# Minibinder design against a bacterial GIY-YIG domain-containing protein

Target sequence: MGNHFVYIVRCSDNSLYTGYTNNIEVRINKHNTGKGAKYTKIRRPVVLVYQEMYDTKSEALRREYEIKTFTRQRKLKLIEEG

Starting minibinder: NQEEREKEELLDYMAAPLRYIVQVIIEKGTMKSRPLIEAIALFVKGTSKFLGRELSSSEKNIVRNAIRKMVEAGVEVDDIDEDDVKSIIKLVQ

Predicted starting complex, target first:
């Protein structure tokens, strides 16, 4: 059963950050307490706006880097449709 | 400054395919799958962008070997970050 998530957060500067986690709630809290990523630390607070779930870690990691290659507009379209 | 932010964002961008590459090699024991070849190409392209130049064939092999060595050393995939990307780039800098 899958518990591997790819997610997008919207940062305080309206930028979008994509990440991977096995626990969405814990990861978002780490971002908002400054223990997440360097990118999000200076752009807090962050809000979860999109997530996908995968059965395997490698599938989720592949999707994470794929989404990181998307333009902002493509990410926004993904968020709107999800 | 803006240039430093752009370089840090590129390093973070490159860490994602690096985590994927290492995870797949651990799972499958091979570097020959199409998604893996594509991820390695993306990482090499990122390295070229960071350095502002194309990599030679020998430099590409140095990068591939560095990734293989990370797997052999037992690096934890979740601990792979921008610093690991920097370390690989330094090998061809």
């Amino acid at each position: 059963m899958g518990n591997h998530f790819v997610y997008i957060v919207r940062c305080s500067d309206n930028s979008l950050y994509t990440g991977y986690t096995n626990n969405i709630e814990v990861r978002i809290n780490k971002h908002n307490t400054g223990k997440g990523a360097k990118y999000t630390k200076i752009r807090r607070p962050v809000v979860l706006v999109y997530q996908e779930m995968y059965d395997t870690k490698s599938e989720a990691l592949r999707r994470e880097y794929e989404i990181k290659t998307f333009t902002r507009q493509r990410k926004l379209k993904l968020i709107e449709e999800g | 400054n803006q240039e430093e932010r752009e370089k840090e964002e590129l390093l973070d961008y490159m860490a994602a395919p690096l985590r994927y590459i290492v995870q797949v090699i651990i799972e499958k024991g091979t570097m020959k799958s199409r998604p893996l070849i594509e991820a390695i190409a993306l990482f090499v392209k990122g390295t070229s962008k960071f350095l502002g130049r194309e990599l030679s064939s020998s430099e590409k092999n140095i990068v591939r070997n560095a990734i293989r060595k990370m797997v052999e050393a037992g690096v934890e995939v979740d601990d792979i970050d921008e610093d690991d990307v920097k370390s690989i780039i330094k090998l061809v800098q």

Every structure and binding outcome here is a computer prediction, not a measurement.

## Binder helix 3 and the target's Arg43

Step 1. Does the binder substitution R68K leave predicted binding unchanged?

Result: Yes, it is essentially unchanged. Position 68 lies in binder helix 3, where neither arginine nor lysine keeps a lasting contact with the target, and the swap preserves the positive charge. The starting sequence remains the working design, the best so far and the base for the next substitution.

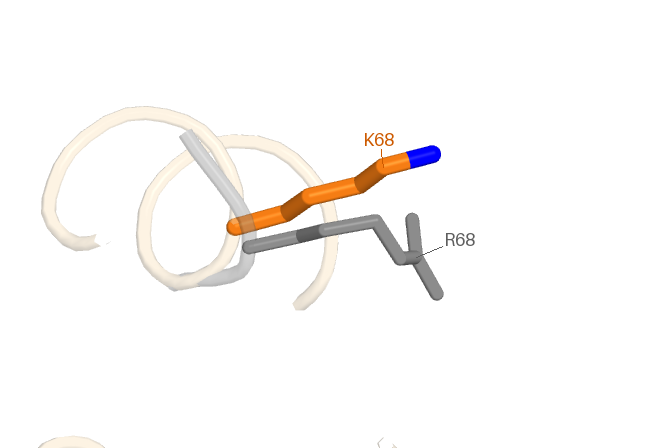
R68K, with the old side chain gray and the new one orange; target residues, blue in close-ups, are too distant to appear here. Here and below, any dashes link polar atoms that lie close in one sampled model; only those that persist from model to model count as bonds in the text.

Step 2. How would you describe the impact of R5E on binding?

Result: Positive, according to the prediction. Arg5 in binder helix 1 only grazes the target's Arg43, whereas Glu5 forms a salt bridge with it. Replacing a like charge with an opposite one probably relieves repulsion. The binder's Asp12 also gains a hydrogen bond and packing with target Tyr17. R5E joins the working design.

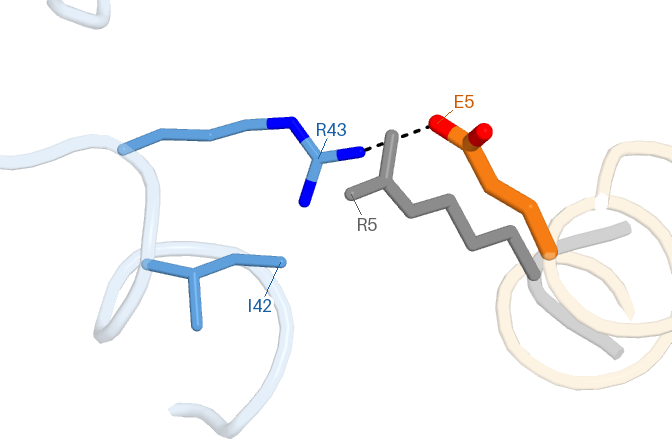
R5E beside target Ile42 and Arg43.

Step 3. Does K69R undermine what the working design already does well against the target?

Result: No, it is predicted to keep pace. Neither side chain at this position in binder helix 3 engages the target steadily. The salt bridge from binder Glu5 to target Arg43 disappears at no evident cost, which suggests that the bridge itself is dispensable. Lys69 stays.

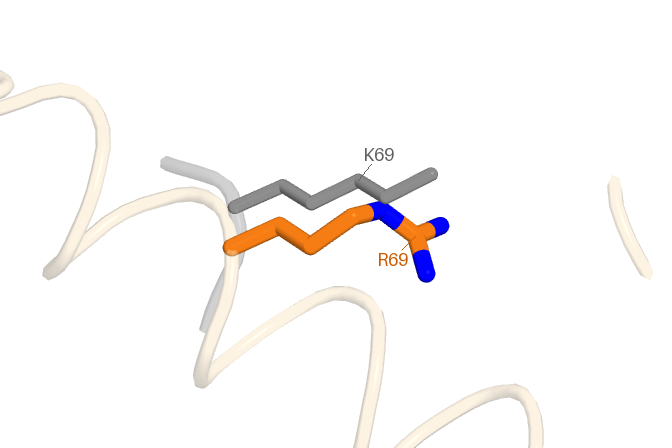
K69R, with no target residue near enough to be drawn.

## Binder helices 1 and 4

Step 4. Does Y20I sacrifice binding strength?

Result: Yes, a great deal of predicted strength is sacrificed. Tyr20 in binder helix 1 lies against target Ser58, Leu61, Arg62 and Tyr65. With isoleucine, the binder cannot be placed reliably on the target. A short, branched side chain probably cannot cover the surface that the aromatic ring spans. The working design keeps Tyr20.

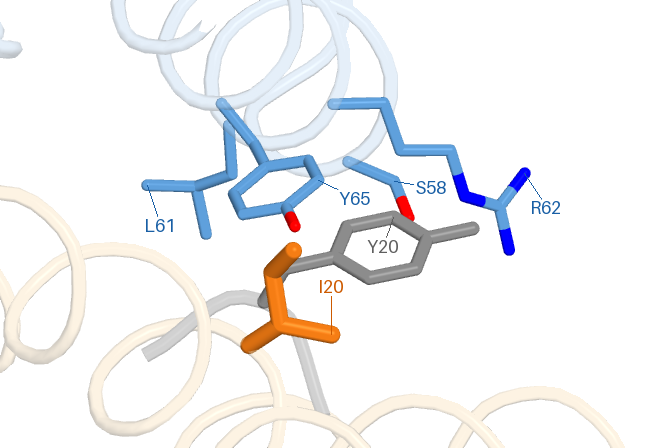
Y20I with target Ser58, Leu61, Arg62 and Tyr65.

Step 5. If the working design acquires E82Y, which direction does binding move?

Result: Steeply downward, in the prediction. Glu82 in binder helix 4 rests against target Lys38, which tyrosine hardly reaches. Binder Glu5 and Glu9 also lose their salt bridges to target Arg43, and Glu9 comes away from target Tyr39. A bulky, neutral ring may suit the lysine's surroundings less well than an acid does. Glu82 stays.

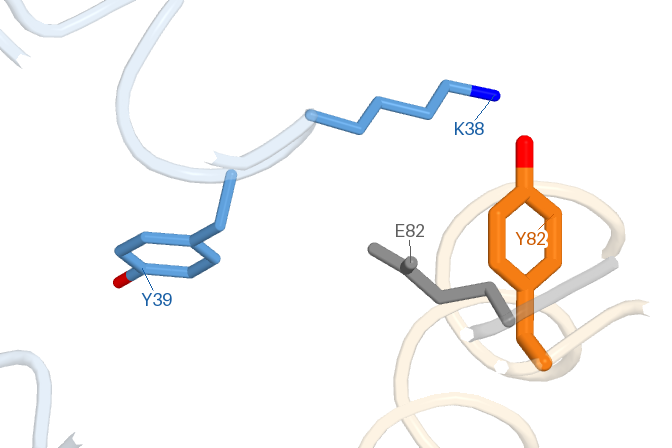
E82Y near target Lys38 and Tyr39.

Step 6. Does Y20R leave binding unchanged?

Result: No, predicted binding goes down sharply. Where binder Tyr20 fits against target Ser58, Leu61, Arg62 and Tyr65, arginine yields no trustworthy model of the complex. It is long but has no aromatic ring, and it would bring a positive charge close to target Arg62; either could contribute. Tyr20 is retained.

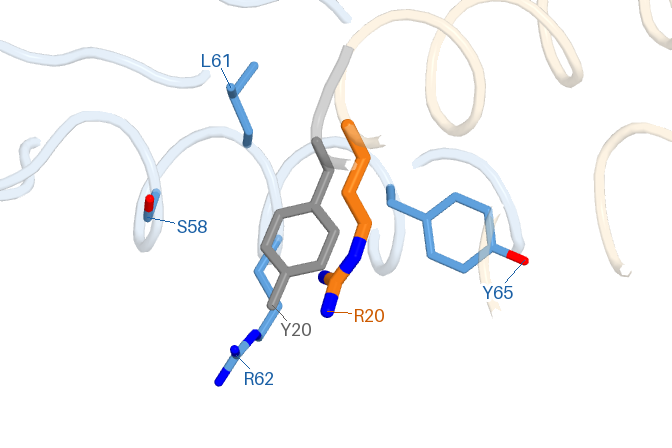
Y20R with target Ser58, Leu61, Arg62 and Tyr65.

Step 7. How would you describe the impact of Q23S on binding?

Result: Strongly negative, as computed. Gln23 in binder helix 1 lies along target Lys57, Ser58 and Leu61. With serine, the binder's position becomes uncertain, so there are no new contacts to compare. Serine is also polar, so the likelier problem is that it is too short to fill the space. Gln23 stays.

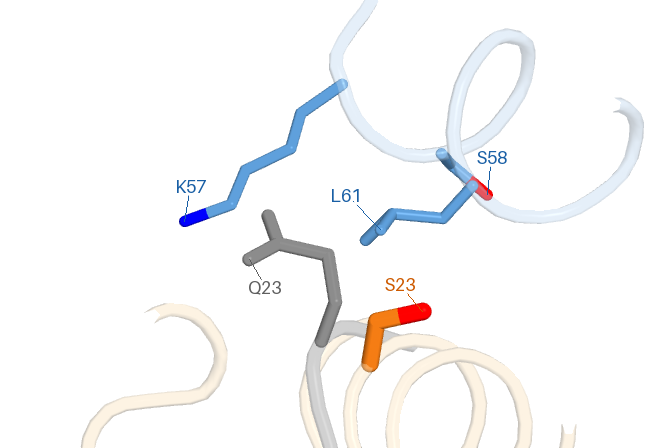
Q23S beside target Lys57, Ser58 and Leu61.

Step 8. Does E82P undermine what the working design already does well?

Result: Yes, it severely undermines predicted binding. Proline gives up the contact between binder Glu82 and target Lys38. Salt bridges from binder Asp83 to target Lys38 and from binder Glu38 to target Arg62 also go, although binder Glu8 gains one with that lysine. Proline removes a negative charge and, lacking a backbone amide hydrogen, may also disturb helix 4. The substitution is dropped.

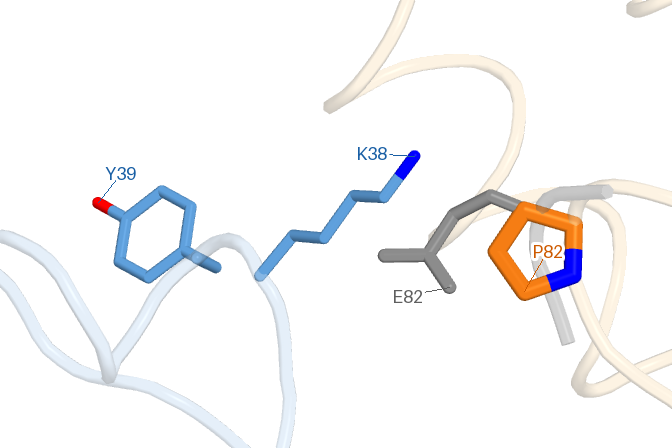
E82P near target Lys38 and Tyr39.

Step 9. Does R19V sacrifice binding strength?

Result: Yes, modelled strength falls a long way. Arg19 in binder helix 1 forms a salt bridge with target Glu64, and the valine variant finds no convincing bound arrangement. Valine has neither the charge nor the reach for that pairing and is less at home in a helix, any of which could explain the loss. Arg19 stays.

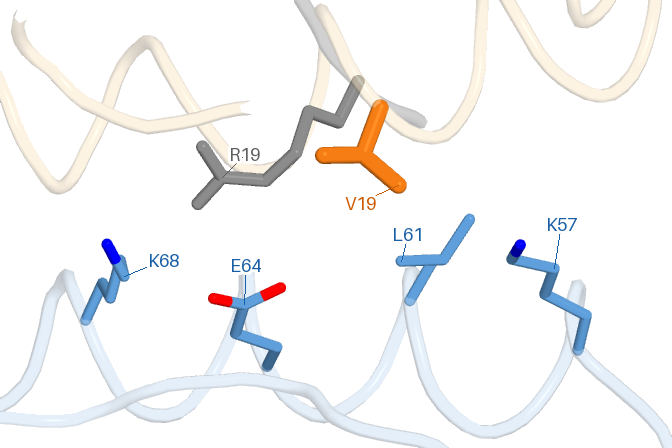
R19V with target Lys57, Leu61, Glu64 and Lys68.

## Around the target's Tyr65, Arg43 and Lys38

Step 10. If the working design acquires P17L, which direction does binding move?

Result: Upward, in the prediction. Both proline and leucine at this position in binder helix 1 sit against target Tyr65. Leucine plausibly offers the ring a better hydrophobic surface and allows a more regular helix. Binder Tyr13 shifts from target Lys68 onto Tyr65, while binder Glu9 loses its contacts with target Tyr39 and Arg43. P17L is carried forward alongside R5E.

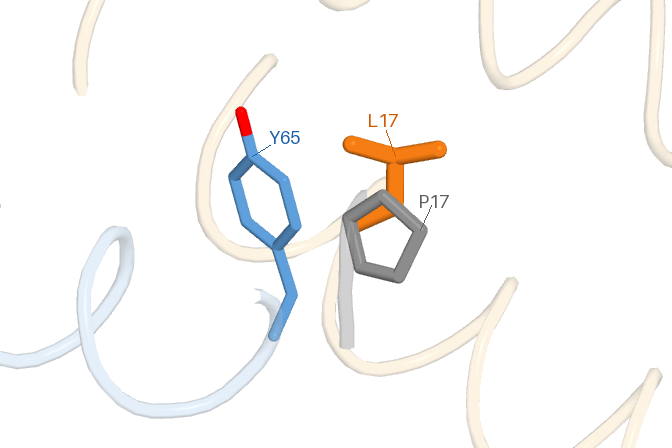
P17L beside target Tyr65.

Step 11. Does E5D leave binding unchanged?

Result: Yes, computed binding is about the same. In the current working design, binder Glu5 only brushes target Arg43, and the shorter aspartate has no persistent target contact. This fits the idea that R5E helps more by removing a positive charge than by making a particular salt bridge. Glu5 stays.

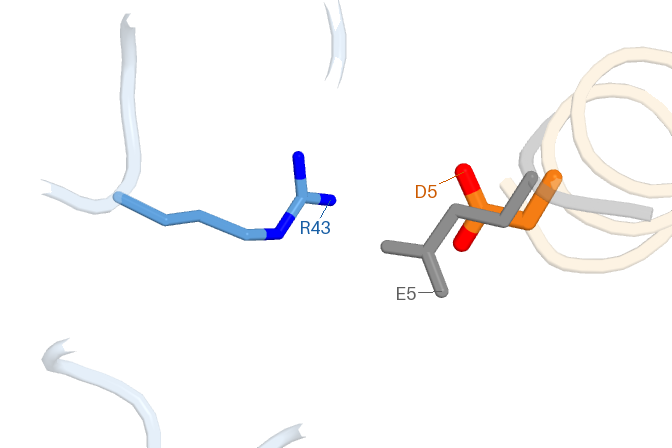
E5D near target Arg43.

Step 12. How would you describe the impact of E82D on binding?

Result: Negligible, as modelled. Binder Glu82 now makes only glancing contact with target Lys38, and aspartate does likewise. Set beside the tyrosine and proline results, this suggests that a negative charge here matters more than close packing. The working design keeps Glu82.

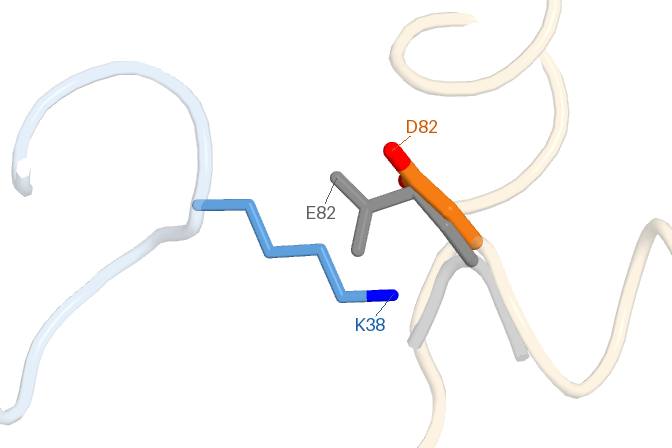
E82D near target Lys38.

## Along the face of binder helix 1

Step 13. Does Q23L undermine what the working design already does well?

Result: No, it is expected to keep pace. Leucine covers target Lys57, Ser58 and Leu61 just as binder Gln23 does, although the hydrogen bond from binder Glu27 to target Ser58 is lost. The position seems to need enough bulk to reach the target, with the amide being optional. Gln23 stays.

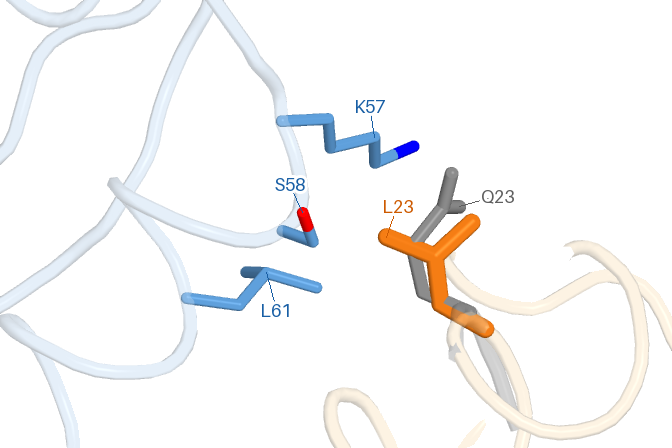
Q23L beside target Lys57, Ser58 and Leu61.

Step 14. Does A16L sacrifice binding strength?

Result: Yes, the predicted loss is large. Binder Ala16 tucks against target Glu64, Tyr65 and Lys68, and with leucine no dependable complex emerges. The helices probably approach so closely here that a methyl group fits while a larger side chain pushes them apart. Ala16 is retained.

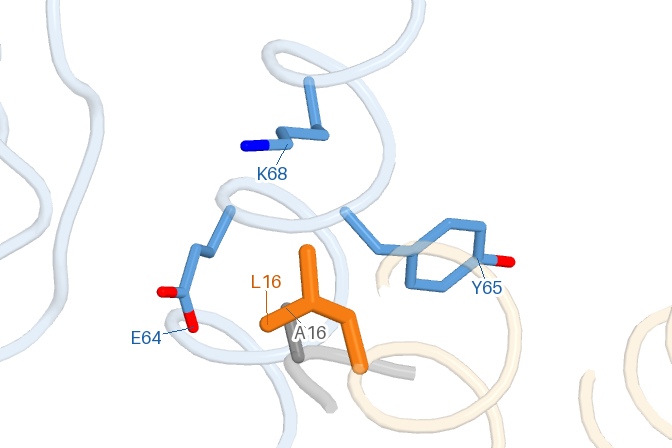
A16L with target Glu64, Tyr65 and Lys68.

Step 15. If the working design acquires Y20H, which direction does binding move?

Result: Downward, by the prediction. Histidine keeps the tyrosine's packing against target Leu61, Arg62 and Tyr65, and hydrogen bonds to the backbone of target Ser58 and Arg62. Binder Arg19 gains contact with target Leu61, but packing is lost between binder Asp12 and target Tyr17, and between binder Leu42 and target Tyr65. The decline is milder than with isoleucine or arginine, suggesting that a smaller aromatic ring partly stands in for tyrosine. Tyr20 stays.

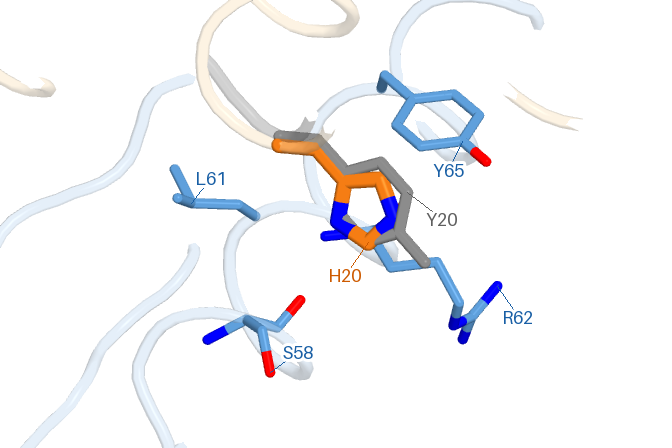
Y20H with target Ser58, Leu61, Arg62 and Tyr65.

Step 16. Does Q23E leave binding unchanged?

Result: Yes, predicted binding is roughly level. Glutamate has nearly the shape of binder Gln23 and likewise lies against target Lys57, Ser58 and Leu61. Its charge brings no clear benefit despite the nearby lysine, which again points to size as the requirement. Gln23 remains.

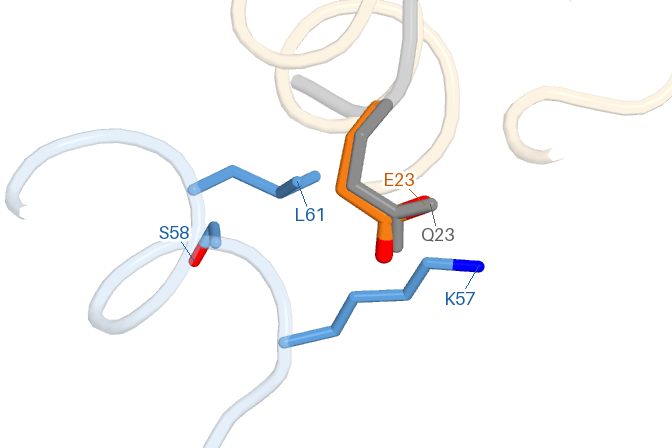
Q23E beside target Lys57, Ser58 and Leu61.

Step 17. How would you describe the impact of D12E on binding?

Result: Negative, as computed. Binder Asp12 nestles against target Tyr17, hydrogen bonds to it and forms a salt bridge with target Lys68. Glutamate gives up these contacts and leans on target Tyr39 instead. The charge is the same, so the extra methylene probably carries the carboxylate out of position. Asp12 stays.

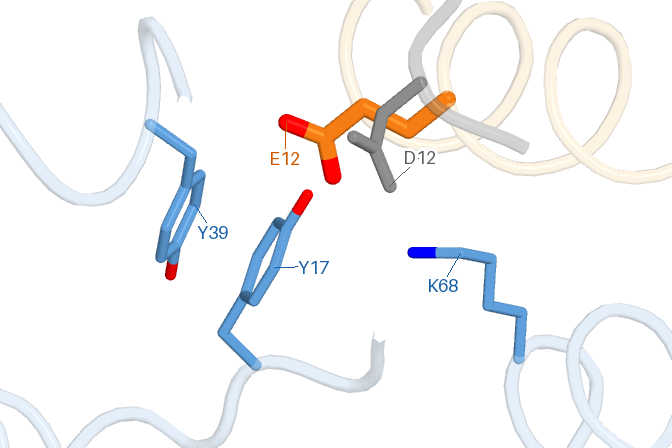
D12E with target Tyr17, Tyr39 and Lys68.

## The whole interface

The best design overall carries R5E and P17L. It is predicted to bind far better than the starting design, and its interface is modelled with confidence.

Final sequence: NQEEEEKEELLDYMAALLRYIVQVIIEKGTMKSRPLIEAIALFVKGTSKFLGRELSSSEKNIVRNAIRKMVEAGVEVDDIDEDDVKSIIKLVQ

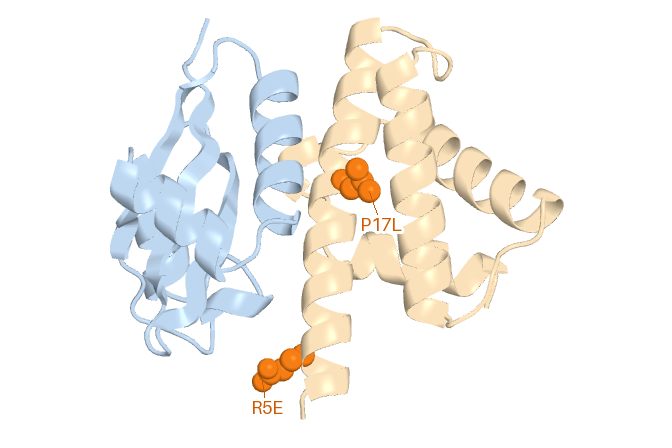
The final complex, with the target pale blue, the binder pale orange and the side chains changed by R5E and P17L as orange spheres.

The predictions favor a binder that lays helix 1 along the target's helical surface from Lys57 to Thr69. At the center, they favor a large aromatic ring at binder position 20, a small alanine at 16, and leucine over proline at 17. Together with binder Tyr13 and Leu42, these residues surround target Tyr65. Binder position 23 appears to need a medium-sized side chain, with glutamine, leucine and glutamate serving about equally.

Around that center, the predictions favor well-placed charges: binder Arg19 for target Glu64, and binder Asp12 for target Tyr17 and Lys68. At binder positions 5 and 82, near target Arg43 and Lys38 respectively, either acidic residue will do. Conservative swaps at binder positions 68 and 69 make little predicted difference.

The binder changes that the predictions disfavor are bulk at 16, serine at 23, valine at 19, a longer acid at 12, a return to arginine at 5, tyrosine or proline at 82, and isoleucine, arginine or histidine in place of Tyr20.